Designing a minibinder against a HigA antidote protein

The target is a HigA-family addiction module antidote protein from a Chitinophagaceae bacterium, possibly just one domain of it. Such proteins are the antitoxin half of bacterial toxin-antitoxin pairs.

Target sequence: MNKAIGRDGHELHGGPTNPPGELVKEEMEERNLTQKEFAKMLDIEQSNLSDILNGKRRLNASFALKLEKIWGINAELWVGLQARYELANEREKLKEMHA

The site combines the target's hydrophobic P20, L23, I73, L77, W78 and L81 with its acidic E22, E26, E27 and E30. At the edges lie the target's R84, Y85 and a loop running through P16, T17 and N18.

The binder is a helical protein of 92 residues, and its starting design is the initial running best. Every swap is made in the binder.

Starting sequence: SIPYALMVKMYELMYLVDAVKNLSKEEKKEIKKIMRKVVKEAEKADEEKVEEFFDYLEEKLEEAIEAPEVRPKLLKDPEFQKLVKEIEENKQ

Predicted starting complex, target first:
């Protein structure tokens, strides 16, 4: 298969479409929380929360520990999902470089 | 209360649902809704049935991730429907 290599490289940068922050957002919505309410519960800025939920900012250990405190699910789950996401992205980049 | 291990597994599998390229947004939402429902039922039901469903689901999601050009049946799979029904009828 002669895959058309991107003329500007843009087509070669496909990555995972669903960062783990989106799963957190879905859980927030399932619990009937707005982002404003959730940010207050986590004691973080609403803009920082929005960036994590959209995948613009990584879900770091500090955030994961806040989730553990309020939802009871260990921080290792959330950090582990973020690591799997980041690895998936890097693997996609490598595949596109060699295609 | 809901068994902790099942909640952890539920979120791990939800990540796999999101990784399947050939599922619509609506299909992903419905599968996750069912997963939350069956975990909640585990408070009153045989945890082994929920584990069986999650083992089935993990296998199917991994197959779908590895074959992105194939549209997985999942919600339309009779085995999916059977396993969910068995959990919902946990008081038989």
């Amino acid at each position: 298969m002669n895959k058309a290599i991107g003329r500007d490289g843009h087509e070669l940068h496909g990555g995972p479409t669903n960062p783990p922050g989106e799963l957190v957002k879905e859980e927030m919505e399932e619990r009937n929380l707005t982002q404003k309410e959730f940010a207050k519960m986590l004691d973080i800025e609403q803009s920082n929360l929005s960036d994590i939920l959209n995948g613009k900012r990584r879900l770091n250990a500090s955030f994961a520990l806040k989730l553990e405190k309020i939802w009871g699910i260990n921080a290792e789950l959330w950090v582990g999902l973020q690591a799997r996401y980041e690895l998936a992205n890097e693997r996609e980049k490598l595949k596109e470089m060699h295609a | 209360s809901i068994p902790y291990a099942l909640m952890v597994k539920m979120y791990e599998l939800m990540y796999l649902v999101d990784a399947v390229k050939n599922l619509s947004k609506e299909e992903k939402k419905e599968i996750k809704k069912i997963m939350r429902k069956v975990v909640k039922e585990a408070e009153k039901a045989d945890e082994e049935k929920v584990e069986e469903f999650f083992d089935y689901l993990e296998e199917k999601l991994e197959e779908a991730i590895e074959a992105p050009e194939v549209r997985p049946k999942l919600l339309k799979d009779p085995e999916f429907q059977k396993l969910v029904k068995e959990i919902e009828e946990n008081k038989q």

All the structures and outcomes here are computed, and none has been measured.

1. Q: What do Y11R and E12D do in helix 1? A: They are predicted to destabilize the complex severely. Binder Y11 normally lies against target I73, L77 and W78 and hydrogen-bonds to E27, while binder E12 rests on target L77. The variant has no reliable pose. Arginine's charge may be a poor fit for that greasy patch, and aspartate has less reach than glutamate.

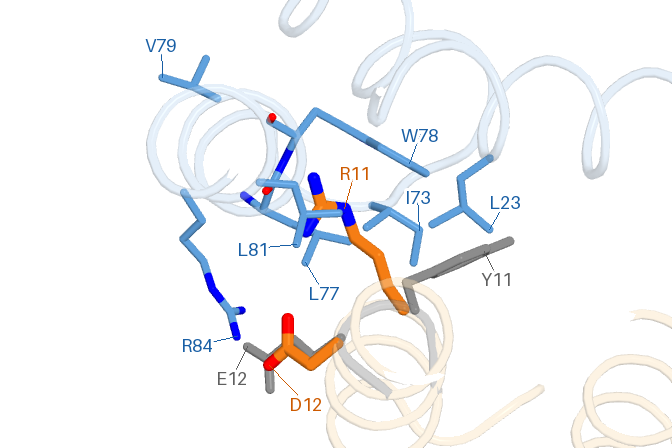
Y11R and E12D overlaid on the earlier pose near target I73, L77 and W78, with old side chains gray, new ones orange and target residues blue. Dashes in these pictures mark polar contacts in a single prediction; the description keeps to bonds found in a majority of the models.

2. Q: How about Y11E, with K28M in helix 2? A: This design is far inferior by the score, and its placement is uncertain. Binder K28 has no lasting target contact to lose, so suspicion falls on position 11. Glutamate there would remove the ring and bring a negative charge near target E27.

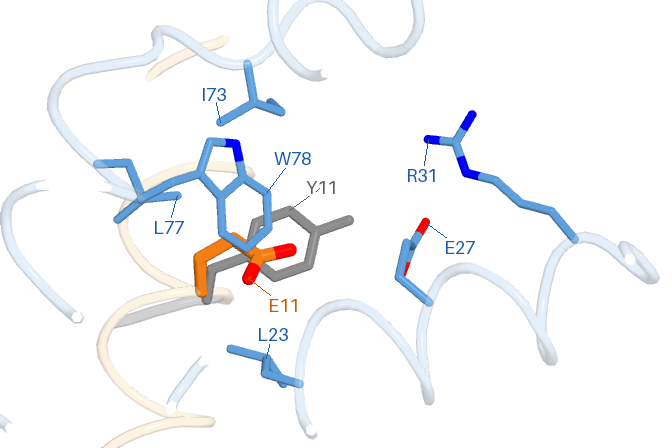
Y11E overlaid on the earlier pose near target E27, I73 and W78.

3. Q: What happens with E12L, M14N and Y15F, all in helix 1? A: They are expected to reduce affinity sharply. No dependable pose emerges. Phenylalanine keeps the ring that binder Y15 lays on target P20 and L81, but lacks the hydroxyl for bonding to the Y85 backbone. The other swaps alter side chains touching target L77 and L23, so the blame cannot be assigned.

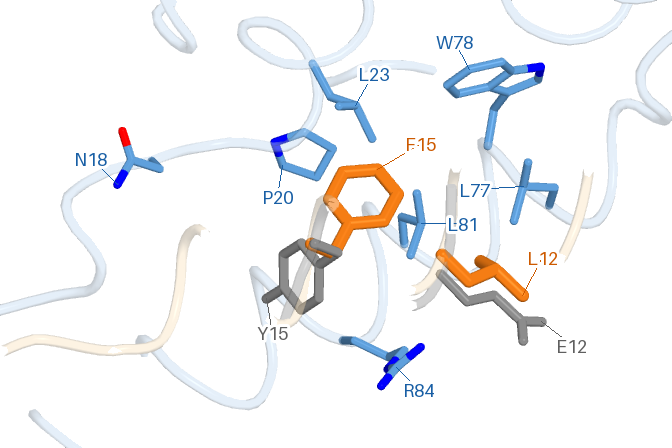
Y15F and E12L overlaid on the earlier pose near target P20, L77 and L81.

4. Q: What if Y4E in helix 1 joins K32E and R36E in helix 2? A: The trio is predicted to be very harmful. Binder K32 and R36 ordinarily form salt bridges with target E26 and E27, and binder Y4 contacts target I73 and N74. The variant finds no convincing pose, plausibly because acids now face acids.

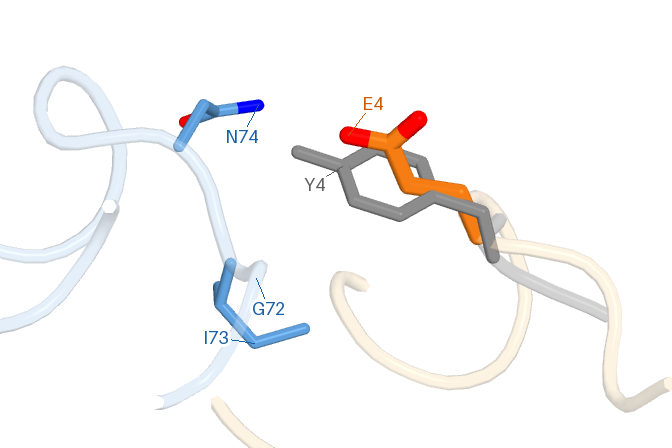
Y4E overlaid on the earlier pose near target G72, I73 and N74.

5. Q: And Y4K, with I65L in helix 3? A: This pair is predicted to be harmless, though no improvement, so the running best stays. Lysine gives up the tyrosine's packing and hydrogen bonds and only grazes target G72. Meanwhile binder L65 brushes target L12, H13 and G14, and binder P68 settles against target H13. Either Y4 is dispensable or the new contacts offset its loss.

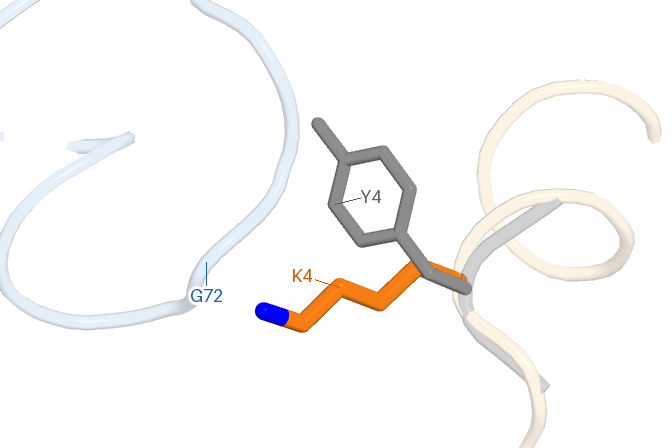
Y4K beside target G72, with the old binder overlaid on the new pose.

6. Q: Where do Y15W, L16Q and R36K lead? A: They are expected to hurt a great deal. Tryptophan spreads across target P16, P20, L23, L81, R84 and Y85, and bonds to the backbone of target N18 instead of Y85. Binder Q16 meets target L12, and binder K36 pairs with target E27 and E30. These contacts look reasonable and do not explain the loss.

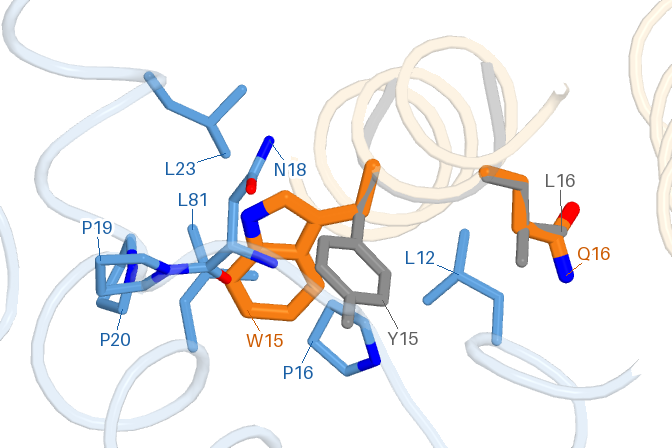
Y15W and L16Q near target L12, P20 and L81, with the old binder overlaid.

7. Q: What comes of Y11M with Y15H? A: Predicted affinity falls steeply, and the binder cannot be placed with confidence. Methionine is hydrophobic but cannot reproduce binder Y11's hydrogen bond to target E27. Histidine offers target P20 and L81 a smaller, more polar ring. Either change could be responsible.

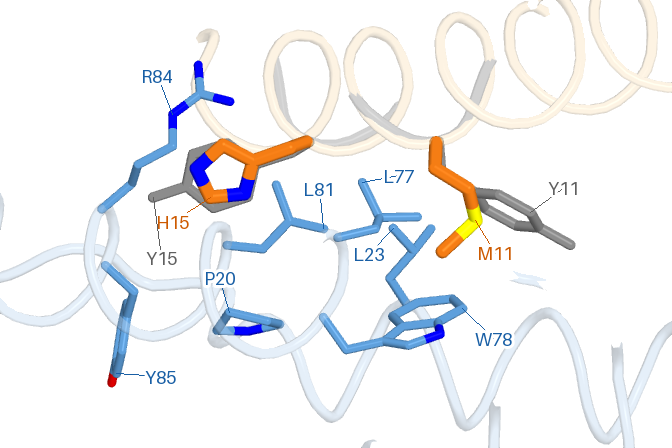
Y11M and Y15H overlaid on the earlier pose near target P20, W78 and L81.

8. Q: How do Y4H, Y15R and L16Y fare in helix 1? A: By the score, they are far inferior. The binder shifts, and its H4 still bonds to target N74 but leaves I73. Binder R15 trades target P20 and L81 for P16, L23 and Y85, while binder Y16 also rests on target P16. The shift brings binder D18 near target E22, which may add repulsion.

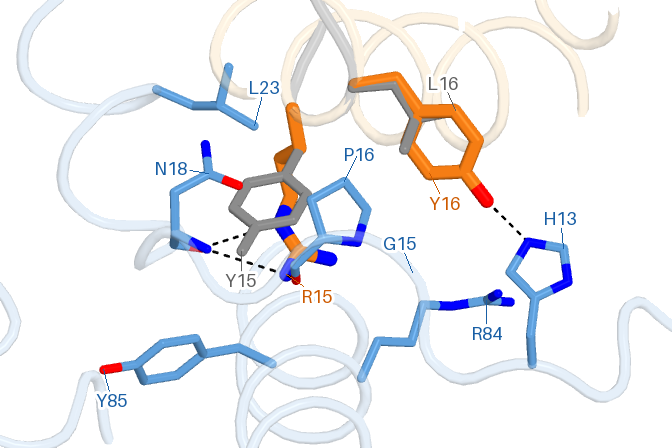
Y15R and L16Y near target P16, L23 and Y85, with the old binder overlaid.

9. Q: What is the effect of Y11H, E12Q and Y15W? A: The combination is predicted to destabilize the complex greatly, leaving no trustworthy pose. Positions 11 and 15 both keep rings, but histidine would cover less of target I73, L77 and W78, and tryptophan needs more room. Aromatic character alone seems insufficient, although E12Q, beside target L77, clouds the comparison.

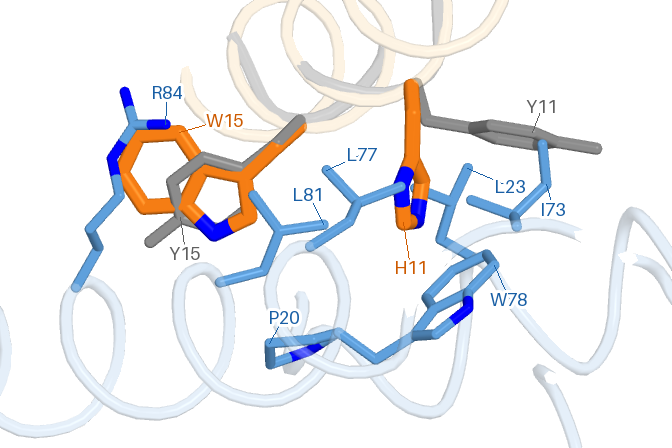
Y11H and Y15W overlaid on the earlier pose near target P20, L77 and W78.

10. Q: What about Y4W, Y15L and D18A? A: These are expected to reduce affinity heavily. The prediction settles on no clear pose. Alanine removes a negative charge near target E26, which ought to be welcome. Any benefit may be outweighed by replacing the tyrosines that hydrogen-bond to target N74 and Y85.

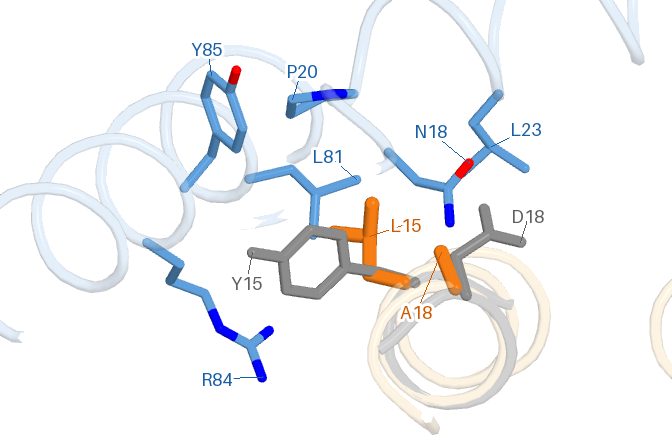
Y15L and D18A overlaid on the earlier pose near target N18, P20 and L81.

11. Q: How does M14Y in helix 1 combine with R36N in helix 2? A: The pair is expected to hurt badly, and no firm pose results. Binder M14 only skims target L23, and a rigid ring might crowd that spot. Asparagine is short and neutral, so it cannot preserve binder R36's salt bridge with target E27.

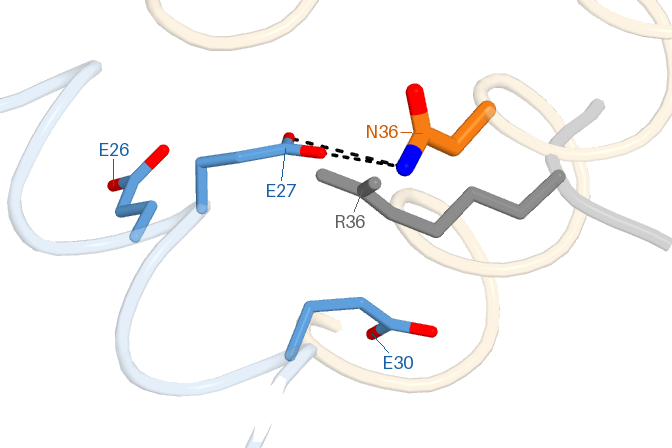
R36N with target E26, E27 and E30.

12. Q: What follows from the neighbouring swaps Y15R and L16I? A: They are predicted to be highly harmful, with the binder's position unresolved. Binder L16 makes only glancing contact with target R84, though isoleucine is somewhat less suited to a helix. Losing the tyrosine ring on target P20 and L81 seems the likelier cause.

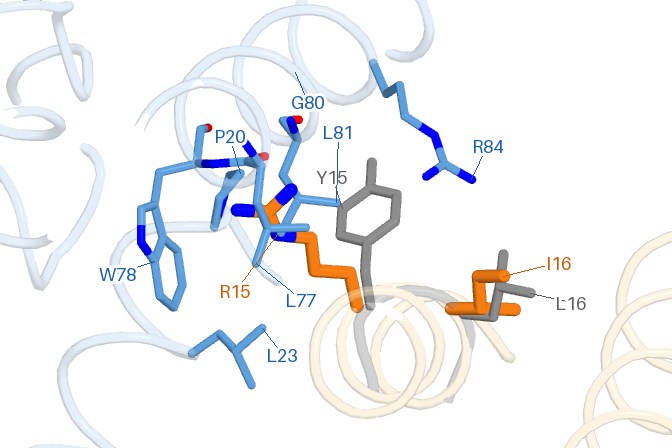
Y15R and L16I overlaid on the earlier pose near target P20, L81 and R84.

13. Q: What do M7Q and A19N in helix 1 do alongside K91A in helix 4? A: They are expected to enhance affinity, and all carry forward into a new running best. Glutamine keeps methionine's packing on target I73. Binder N19 reaches target T17, where alanine had no stable contact, and position 91 stays out of the interface. The new loop contact is a plausible cause, but it is not tested alone.

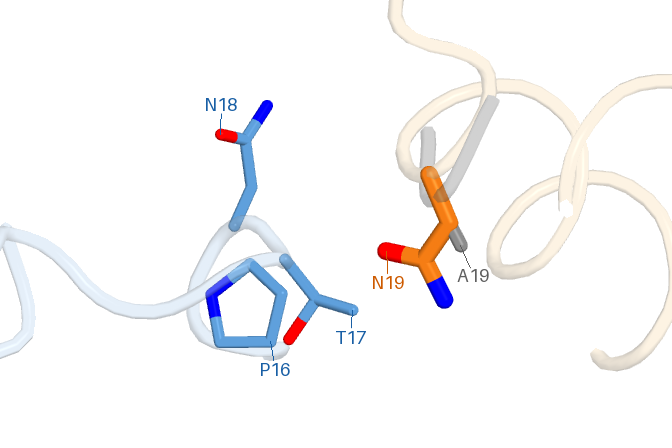
A19N with target P16, T17 and N18.

14. Q: What happens on adding E12L, R36H and the loop swap K21E? A: This design is far inferior to the running best by the score. Binder K21 packs on target P16, whereas glutamate merely brushes H13, G14 and G15. Binder H36 keeps a hydrogen bond to target E27 but loses the salt bridge, and binder L12 makes only faint contact. Weaker packing and lost charge pairing may both contribute.

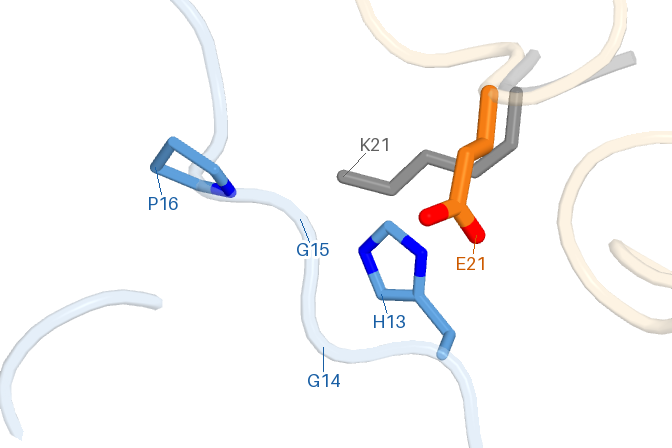
K21E with target H13, G14, G15 and P16.

15. Q: How do leucines fare at Y11L and N19L? A: They are predicted to destabilize the complex substantially. Binder L11 still packs on target I73, L77 and W78, but loses L23 and the hydrogen bond to E27. Binder L19 leaves target T17 and just grazes R84. Covering the hydrophobic patch is apparently not enough.

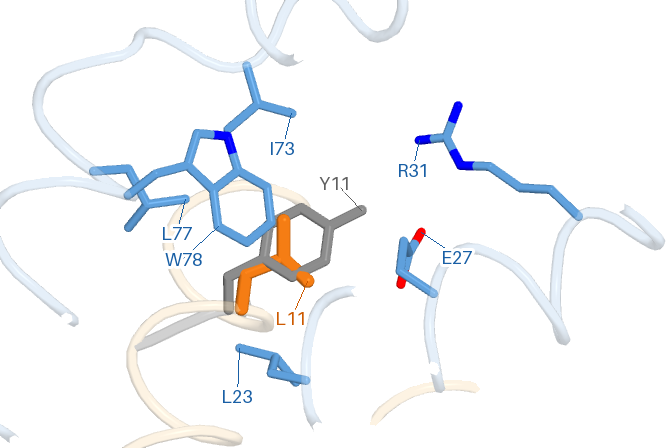
Y11L with target L23, E27, I73, L77 and W78.

16. Q: What about D18N in helix 1 with I65L in helix 3? A: The pair is predicted to be helpful, and both swaps enter the running best. Binder D18 holds a negative charge near target E26, whereas the similarly sized asparagine hydrogen-bonds to it and, through its backbone, to target N18. The pose shifts, moving binder Y15 from target Y85 toward P16, N18 and P20. Binder L65 lightly touches target G14, G15 and R84. Relief of repulsion is an attractive explanation, though neither swap is isolated.

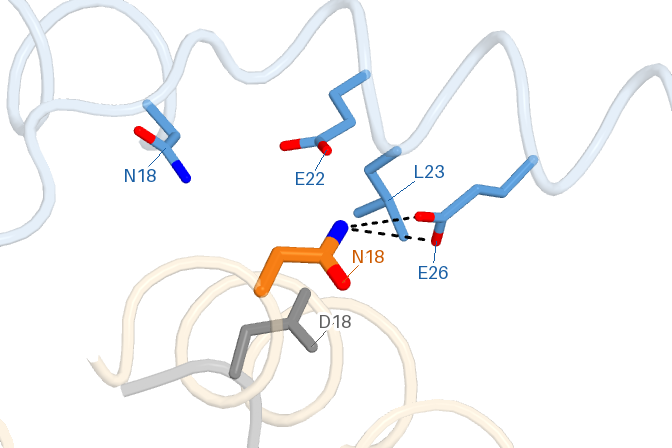
D18N with target N18, E22, L23 and E26.

17. Q: What do N18R, L65T and the loop swap E69Q bring? A: They are expected to reduce affinity greatly. Arginine forms salt bridges with target E22 and E26, but gives up the backbone bond to target N18. The binder shifts, its Y4 leaves target I73 and N74, and positions 65 and 69 lose their light contacts. The new charge pairs apparently cannot compensate for the rearrangement.

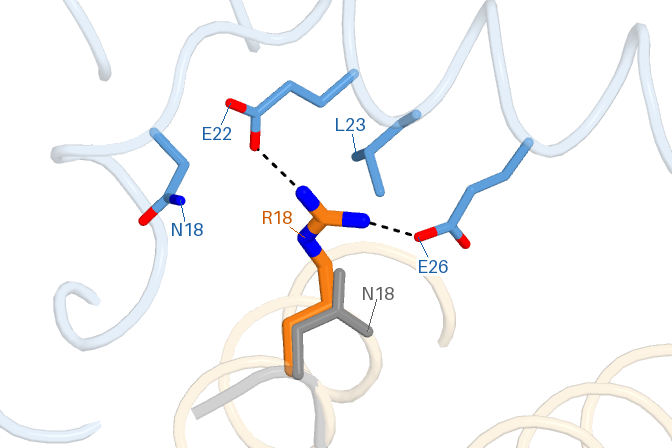
N18R near target N18, E22 and E26, with the old binder overlaid.

18. Q: And N18W, R36Q and, in helix 3, E66G? A: These are expected to hurt, plainly but not drastically. Tryptophan bonds to target E22 in place of asparagine's bonds to target N18 and E26. Binder Q36 exchanges salt bridges with target E27 and E30 for a hydrogen bond to E30, perhaps cushioned by binder K32 now pairing with target E30. Binder Y11 loses target L23, and glycine may loosen helix 3.

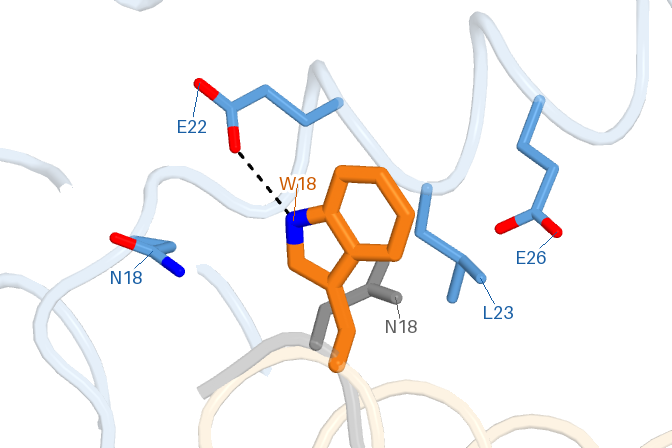
N18W with target N18, E22, L23 and E26.

19. Q: What results from Y15L in helix 1 and E62R in helix 3? A: The pair is predicted to be very harmful. Leucine touches target L23 but loses tyrosine's packing on P16, P20 and L81 and its bonds to the target's loop backbone. E62R breaks a salt bridge with target R84, which binder E12 takes over. The pose shifts and binder Y4 leaves target I73 and N74, suggesting that the changes unseat the whole helix.

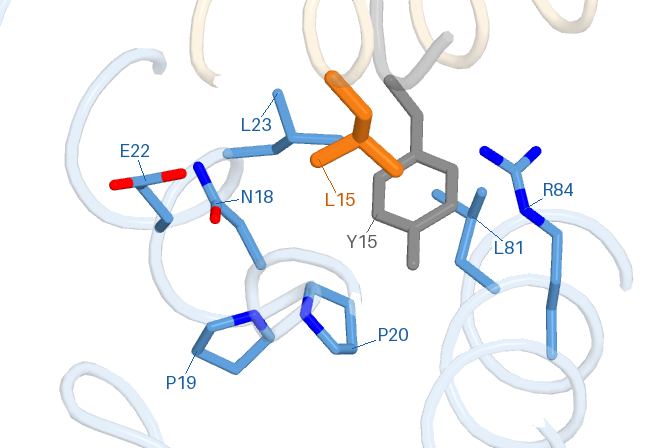
Y15L with target N18, P20, L23 and L81.

The overall best is design 16, which carries M7Q, D18N, A19N, I65L and K91A. It is far superior to the start by the score, and its interface is predicted with confidence.

Final sequence: SIPYALQVKMYELMYLVNNVKNLSKEEKKEIKKIMRKVVKEAEKADEEKVEEFFDYLEEKLEEALEAPEVRPKLLKDPEFQKLVKEIEENAQ

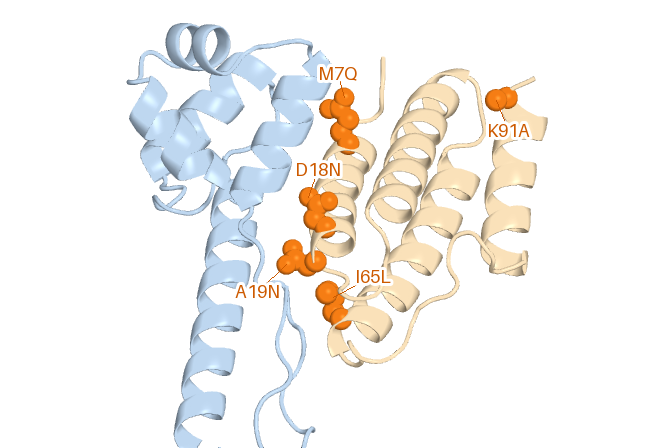
The final complex, with the target pale blue, the binder pale orange and side chains changed from the start as orange spheres.

So what does this target want? The predictions favor tyrosines at binder positions 11 and 15, each combining a packing ring with a hydrogen-bonding hydroxyl. Y11 covers target L23, I73, L77 and W78 and bonds to E27. Y15 covers target P16, P20 and L81 and bonds to the loop backbone. Every design replacing either fares much worse, though always with other swaps present.

Around that core, the predictions favor small neutral amides at binder positions 18 and 19, bonding to target E26 and to the target's T17 and N18. They favor positive side chains at binder positions 32 and 36, facing target E26, E27 and E30, and glutamate at binder position 62, facing target R84. Binder Q7, E12 and M14 add packing, while binder position 4 appears more negotiable.

The predictions argue against acids facing the target's glutamates, bulky side chains at binder position 18, and giving up either central tyrosine, even for a residue that makes new contacts.